User: The target is a DUF448 domain-containing protein.
Target sequence: MGRISKGARCCVEGCNERATHSVSFVEAQVLSTQGLRVVSTDGRRAYLCEKHYKLYKKLKKKQERLERWRMRAGI
Starting nanobody, numbered sequentially: QVQLQESGGGLVQPGGSLRLSCAASGSIGGALLMGWYRQAPGKQREQVATITGFGRTRYADSVKGRFTISRDNAKNTVYLQMNSLKPEDTAVYYCNAVDLDEDGGPIESWGQGTQVTVSS

Here is the predicted structure of the unmutated complex.
């Protein structure tokens, strides 16, 4: 599932860039915290351009760091 | 900076329900880690429930099965549905949000608190 079709477009509504990555559609919904709407053709995958994929990865890494901080702090 | 506003507290009878809301506003830098804490008179503040921007939840053992945390990412709002309330749930409930600064340090924000009183 890491491979995407030639010509696939970014699933962020209003984005016309070519998709470069595929991620879980459910996990891609984190982009809504940034005001972005992700649409999906099959409800399983979201195809993202490089820009939106980097944002997704940044948010995912941030959440992992916050969770680690919370566990260490005992809060 | 993030500002947090709680609402929904009040007085209820044992067995009753309340729904708390916490809206985050201001400079929101990402998918916040949000949650609810509570403090009863003479006790230390304790974690009640937390939720990530991806929807992963954690609960204190004392509230599991009775309380449900949820969030609306588009509104940056978190909710706490409290069912089967007991007198020991009486406390001031505080909303908490944590973000990371550019250096990876935590930036923690707290609401002013909302009183929940469970009494016959």
């Amino acid at each position: 599932m890491g491979r995407i079709s030639k010509g696939a477009r970014c699933c962020v509504e209003g984005c016309n860039e070519r998709a470069t990555h595929s991620v879980s559609f459910v996990e891609a919904q984190v982009l809504s915290t940034q005001g972005l709407r992700v649409v999906s053709t099959d409800g399983r995958r979201a195809y993202l351009c490089e820009k939106h994929y980097k944002l997704y990865k940044k948010l995912k890494k941030k959440q992992e760091r916050l969770e680690r901080w919370r566990m260490r702090a005992g809060i | 900076q993030v500002q947090l506003q709680e609402s929904g507290g009040g007085l209820v009878q044992p067995g009753g329900s309340l729904r708390l809301s916490c809206a985050a506003s201001g400079s929101i830098g990402g998918a916040l880690l949000m949650g609810w804490y509570r403090q009863a008179p003479g006790k230390q503040r304790e974690q009640v429930a937390t939720i990530t921007g991806f929807g992963r939840t954690r609960y204190a053992d004392s509230v599991k099965g009775r309380f449900t945390i949820s969030r609306d990412n588009a509104k940056n709002t978190v909710y706490l549905q409290m069912n089967s309330l007991k007198p020991e749930d009486t406390a001031v409930y505080y909303c908490n949000a944590v973000d990371l600064d550019e250096d990876g340090g935590p930036i923690e924000s707290w609401g002013q608190g909302t009183q929940v009183t469970v009494s016959s």

Expert: All structures and binding effects here are computed predictions, not laboratory measurements.

User: Briefly, what do A31P and G53Y together do to predicted binding?

Expert: They impair it. In CDR1, A31 only grazes the target, and P31 makes no lasting contact. In CDR2, Y53 keeps the backbone hydrogen bond to target Q63 and reaches Q29, V30, S32 and T33. However, the pose shifts, and binder D99 loses its salt bridge to target K62. The starting design stays.

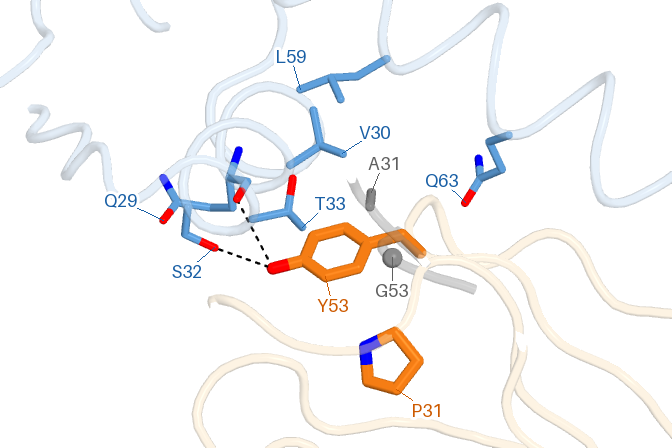
G53Y and A31P near target Q29, V30, T33 and Q63, with old side chains gray, new ones orange and target residues blue. Here and below, any dashes link polar atoms that lie close in one sampled model; a bond that most other predictions lack is treated as absent in the text.

User: Does G55L reduce the binder's predicted affinity?

Expert: No, it seems to increase, making this the best design so far. Neither residue at this CDR2 position holds a steady contact, so the cause is unclear. Elsewhere, target R70 trades hydrogen bonds with binder Y37 and N96 for one with T50, and binder E108 settles against target W69.

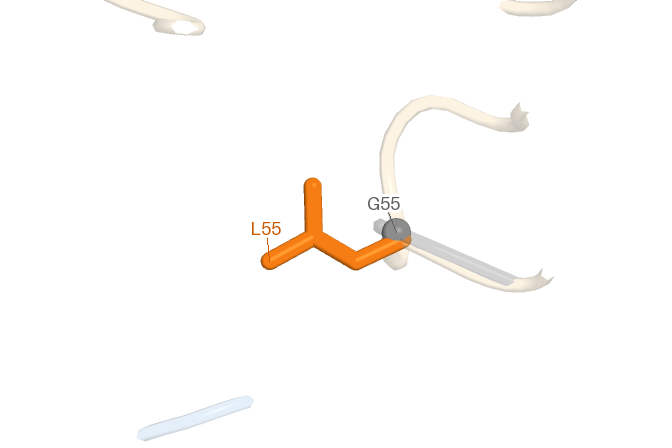
G55L, with no target residue near enough to draw.

User: What is the expected affinity change on adding G29S and V98A?

Expert: An increase, and both are carried forward. In CDR1, S29 gives up the glycine's backbone hydrogen bond to target Q34. In CDR3, V98 rests against target L66 and W69, which A98 only brushes. Meanwhile, the backbones of binder L32 and G53 gain hydrogen bonds to target Q63. The smaller alanine may let the loops seat better, but neither mutation is tested alone.

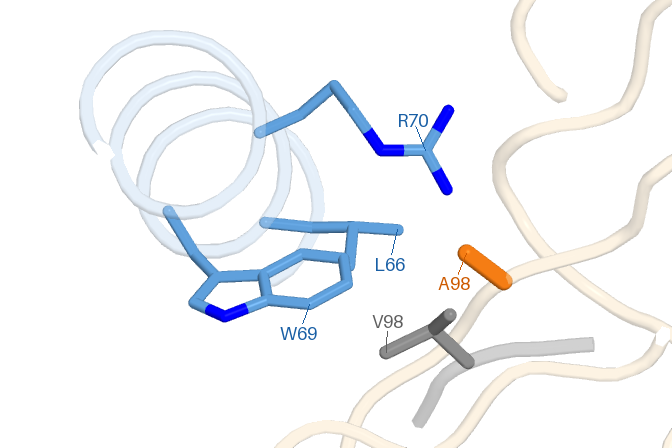
V98A beside target L66, W69 and R70.

User: Does G104N weaken or strengthen predicted binding?

Expert: Neither; it's about steady. This CDR3 glycine just skims target R65, and asparagine finds no stable partner, so little seems to be at stake. G104 stays.

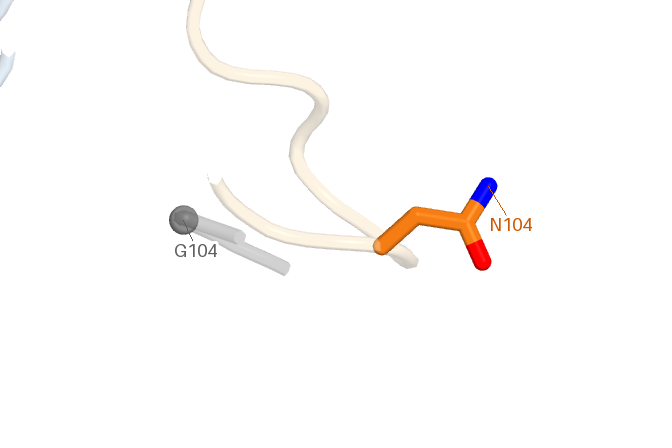
G104N, with the old binder overlaid on the new pose and no target residue near enough to draw.

User: Briefly, F54W and predicted binding?

Expert: It impairs it greatly. In CDR2, F54 nestles among target E27, V30, Y56, L59, K60 and Q63. Tryptophan keeps only V30, K60 and Q63, and neighbouring binder L55 loses the contacts it now has with target V26 and Q29. The larger ring probably fits this pocket poorly, and it is dropped.

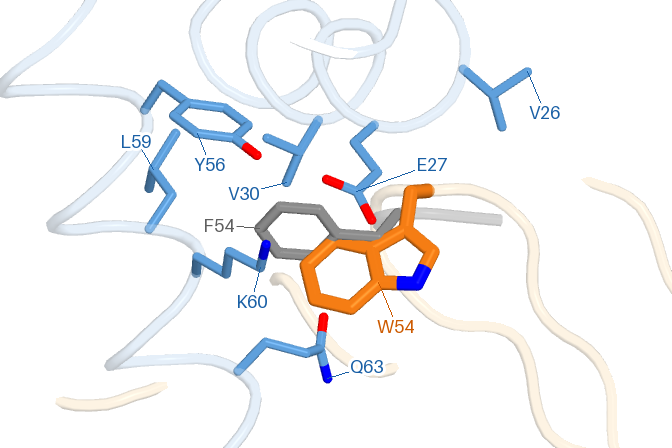
F54W among target E27, V30, Y56, L59, K60 and Q63.

User: Does L55D reduce predicted affinity?

Expert: No, it seems about steady. Leucine lies against target V26 and Q29, while aspartate has no persistent contact, which suggests that this leucine's packing contributes little. The best design so far keeps L55.

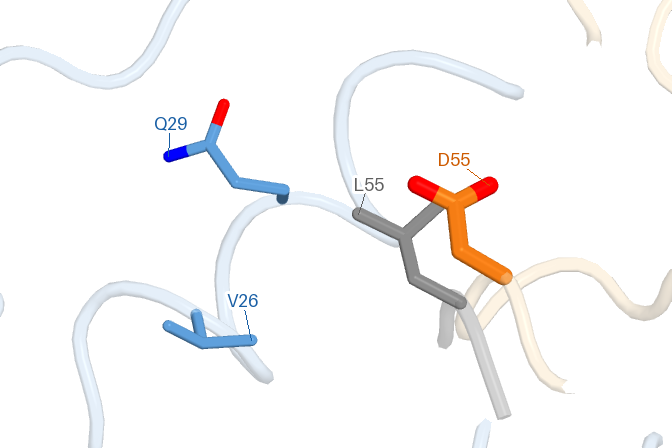
L55D near target V26 and Q29.

User: What is the expected affinity change for L32K with D99T?

Expert: A large decrease, so neither is kept. In CDR1, L32 leans on target K62 and Q63, with a backbone hydrogen bond to Q63, and lysine loses all of this. In CDR3, T99 gives up the salt bridge to K62 and merely grazes L66. Adding a positive charge and removing a negative one near a target lysine is plausibly costly, though their shares can't be separated.

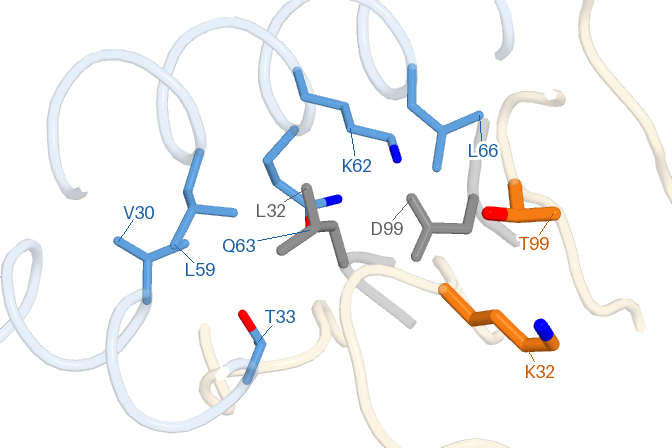
L32K and D99T near target K62, Q63 and L66.

User: Does T52V weaken or strengthen binding in the predictions?

Expert: It weakens it. Like threonine, valine at this CDR2 position touches target Q63, and it adds E67. But binder L32 and G53 lose their backbone hydrogen bonds to Q63. The threonine hydroxyl may help organise this polar patch, and T52 stays.

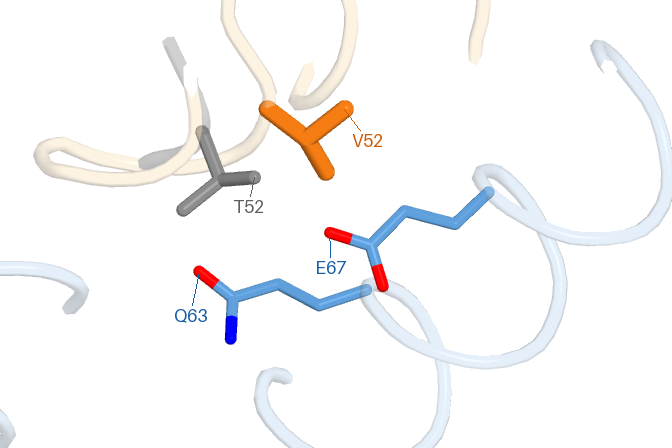
T52V beside target Q63 and E67.

User: Briefly, what does E108R do to predicted binding?

Expert: It impairs it severely. In CDR3, E108 lies against target W69 and forms a salt bridge with R70. Arginine still touches W69 and reaches I75, but the bridge goes, as does binder Y37's hydrogen bond to R70. Replacing attraction with repulsion is the likely cause, and E108 is retained.

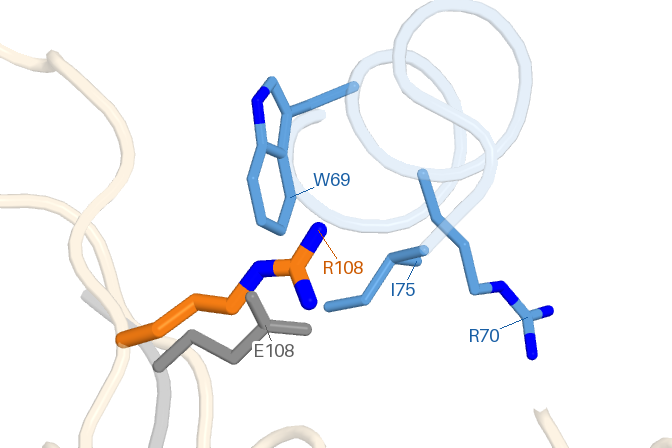
E108R near target W69, R70 and I75.

User: Do G53P and L55F together reduce predicted affinity?

Expert: No, it seems to increase, and this becomes the best design so far. P53 exchanges the backbone hydrogen bond to target Q63 for packing against V30 and Q63, while F55 covers V26 and Q29 as leucine did. Binder L32 loses its hold on target K62 and Q63, but binder A31 meets target T33 and G104's backbone bonds to target R65. Proline may stiffen CDR2 in a useful shape, though the gain belongs to the pair.

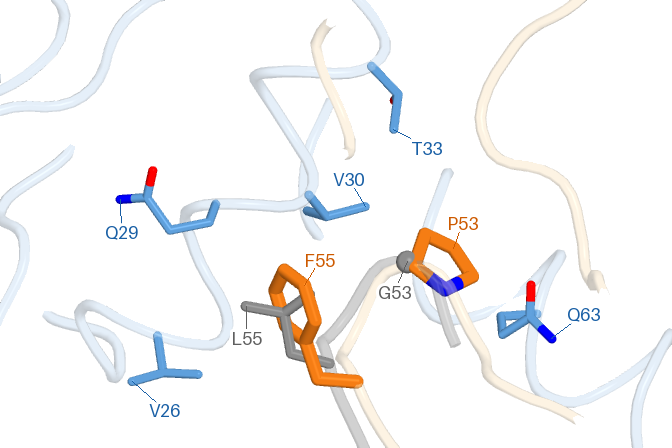
G53P and L55F beside target V26, Q29, V30 and Q63.

User: What is the expected affinity change for L33D with F54I?

Expert: A decrease, so both are dropped. In CDR1, L33 sits against target L66 and R70. Aspartate keeps those contacts and adds a salt bridge and a backbone hydrogen bond to R70. I54, however, no longer reaches target Y56, L59 or K60. A partly emptied pocket, or a charge beside hydrophobic L66, may outweigh the new bonds.

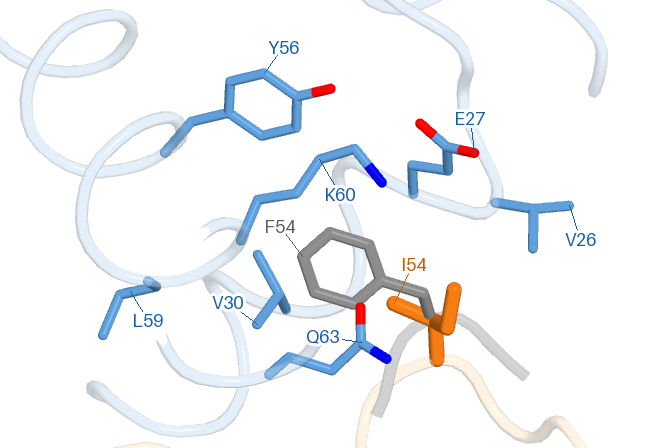
F54I among target E27, V30, Y56, L59, K60 and Q63.

User: Do L33E and D99S weaken or strengthen predicted binding?

Expert: They weaken it. E33 gains a salt bridge to target R70 and a hydrogen bond to Q63, but leaves L66. S99 loses the salt bridge to target K62. The new bridge apparently can't cover these losses, and neither mutation is kept.

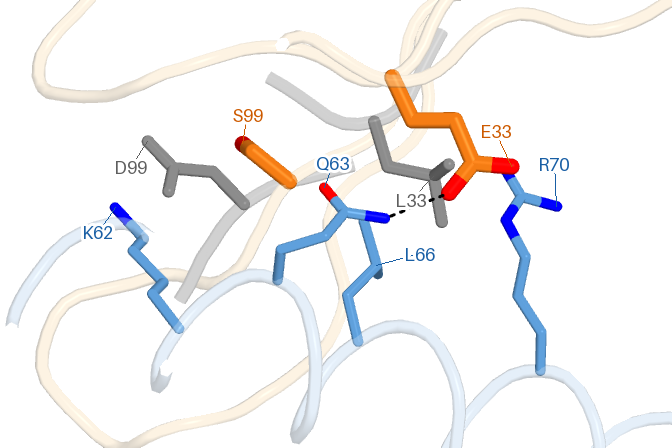
L33E and D99S near target K62, Q63, L66 and R70.

User: Briefly, F54W and predicted binding, now with P53 and F55 alongside?

Expert: It again impairs it greatly. Tryptophan keeps most of phenylalanine's contacts and hydrogen-bonds to the backbone of target E27, but loses Y56, while binder F55 slips off target V26. These changes seem modest for such a drop, though lost contact with Y56 and V26 is common to both tryptophan rounds. F54 stays.

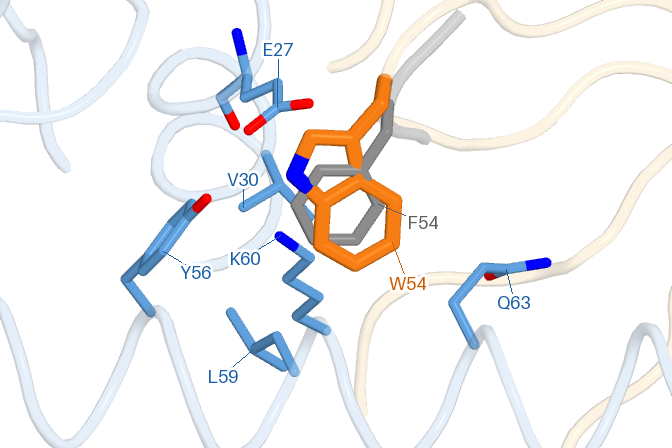
F54W beside target E27, V30, Y56, L59, K60 and Q63.

User: Do L33T and L100D reduce predicted affinity?

Expert: Yes, it seems to decrease, so they are set aside. T33 hydrogen-bonds to target Q63 but leaves L66 and R70. In CDR3, L100 lies across target K62, R65 and L66, and aspartate swaps that for a salt bridge to R65 and a backbone hydrogen bond to K62. Binder D99 also loses its bridge to K62. Polar bonds seem a poor substitute for the leucines covering L66.

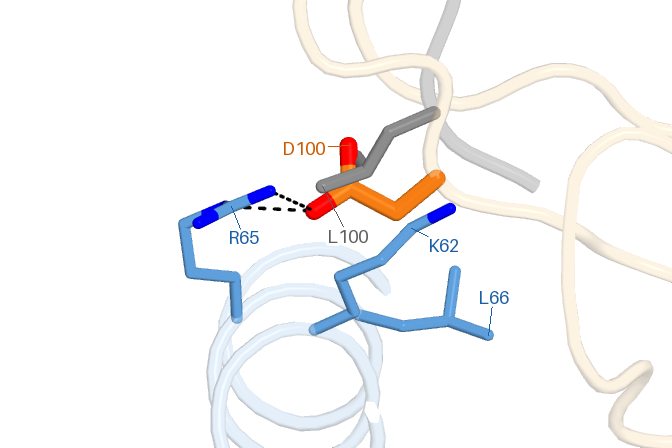
L100D near target K62, R65 and L66.

User: What is the expected affinity change for L33W with A98L?

Expert: A large decrease, and neither is adopted. W33 extends beyond target L66 and R70 to Q63 and E67, and L98 presses on L66 and R70, which alanine only brushes. Yet binder A31, T52 and E108 lose their packing against target T33, E67 and W69, respectively. The combined bulk may push the surrounding interface apart.

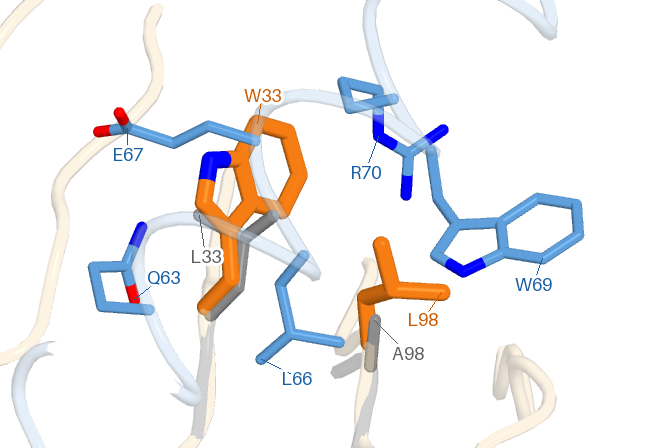
L33W and A98L against target Q63, L66, E67, W69 and R70.

User: Do N96Q and L100Y weaken or strengthen predicted binding?

Expert: They weaken it, so neither is carried forward. Y100 keeps leucine's contacts and adds a hydrogen bond to the backbone of target R65. In the same loop, Q96 loses asparagine's hydrogen bond to target R70, and binder E108 loses its salt bridge there. A looser grip on R70 may explain the result, but the mutations aren't separated.

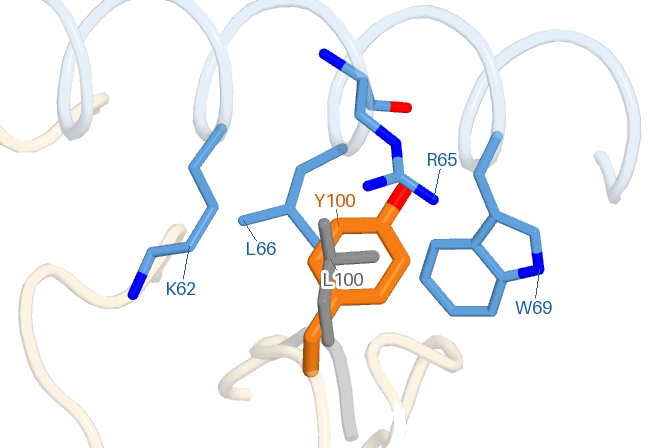
L100Y near target K62, R65, L66 and W69.

User: Which design is best overall?

Expert: The one carrying G29S, G53P, G55F and V98A. It has a confidently modelled interface and is predicted to bind far better than the start.
Final sequence: QVQLQESGGGLVQPGGSLRLSCAASGSISGALLMGWYRQAPGKQREQVATITPFFRTRYADSVKGRFTISRDNAKNTVYLQMNSLKPEDTAVYYCNAADLDEDGGPIESWGQGTQVTVSS

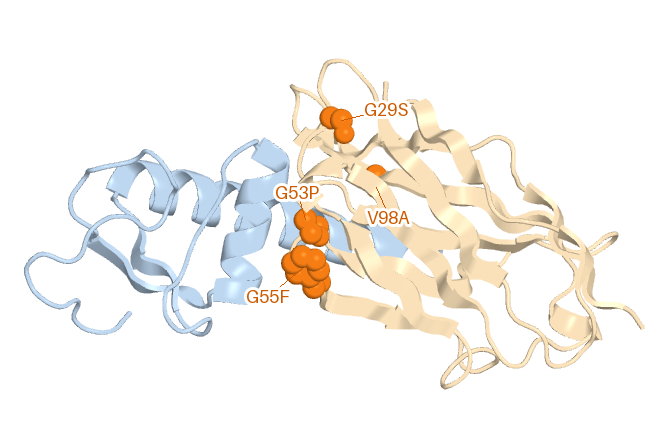
The final complex, with the target pale blue, the binder pale orange and side chains that differ from the start as orange spheres.

User: What does this target want from a binder?

Expert: The predictions favor phenylalanine at binder position 54, filling the pocket around target V30, Y56, L59 and K60. Beside it, they favor threonine at 52 and proline at 53 paired with phenylalanine at 55, although 55 seems tolerant. Target R70 is best met by an acidic residue at 108, with hydrogen bonds from binder Y37 and N96.

Paired mutations give less certain support for leucines at 33 and 100 over target L66, aspartate at 99 facing target K62, and a small residue at 98. The predictions disfavor tryptophan at 54, arginine at 108, added bulk at 33 and 98 together, and new polar bonds that come at the expense of hydrophobic packing.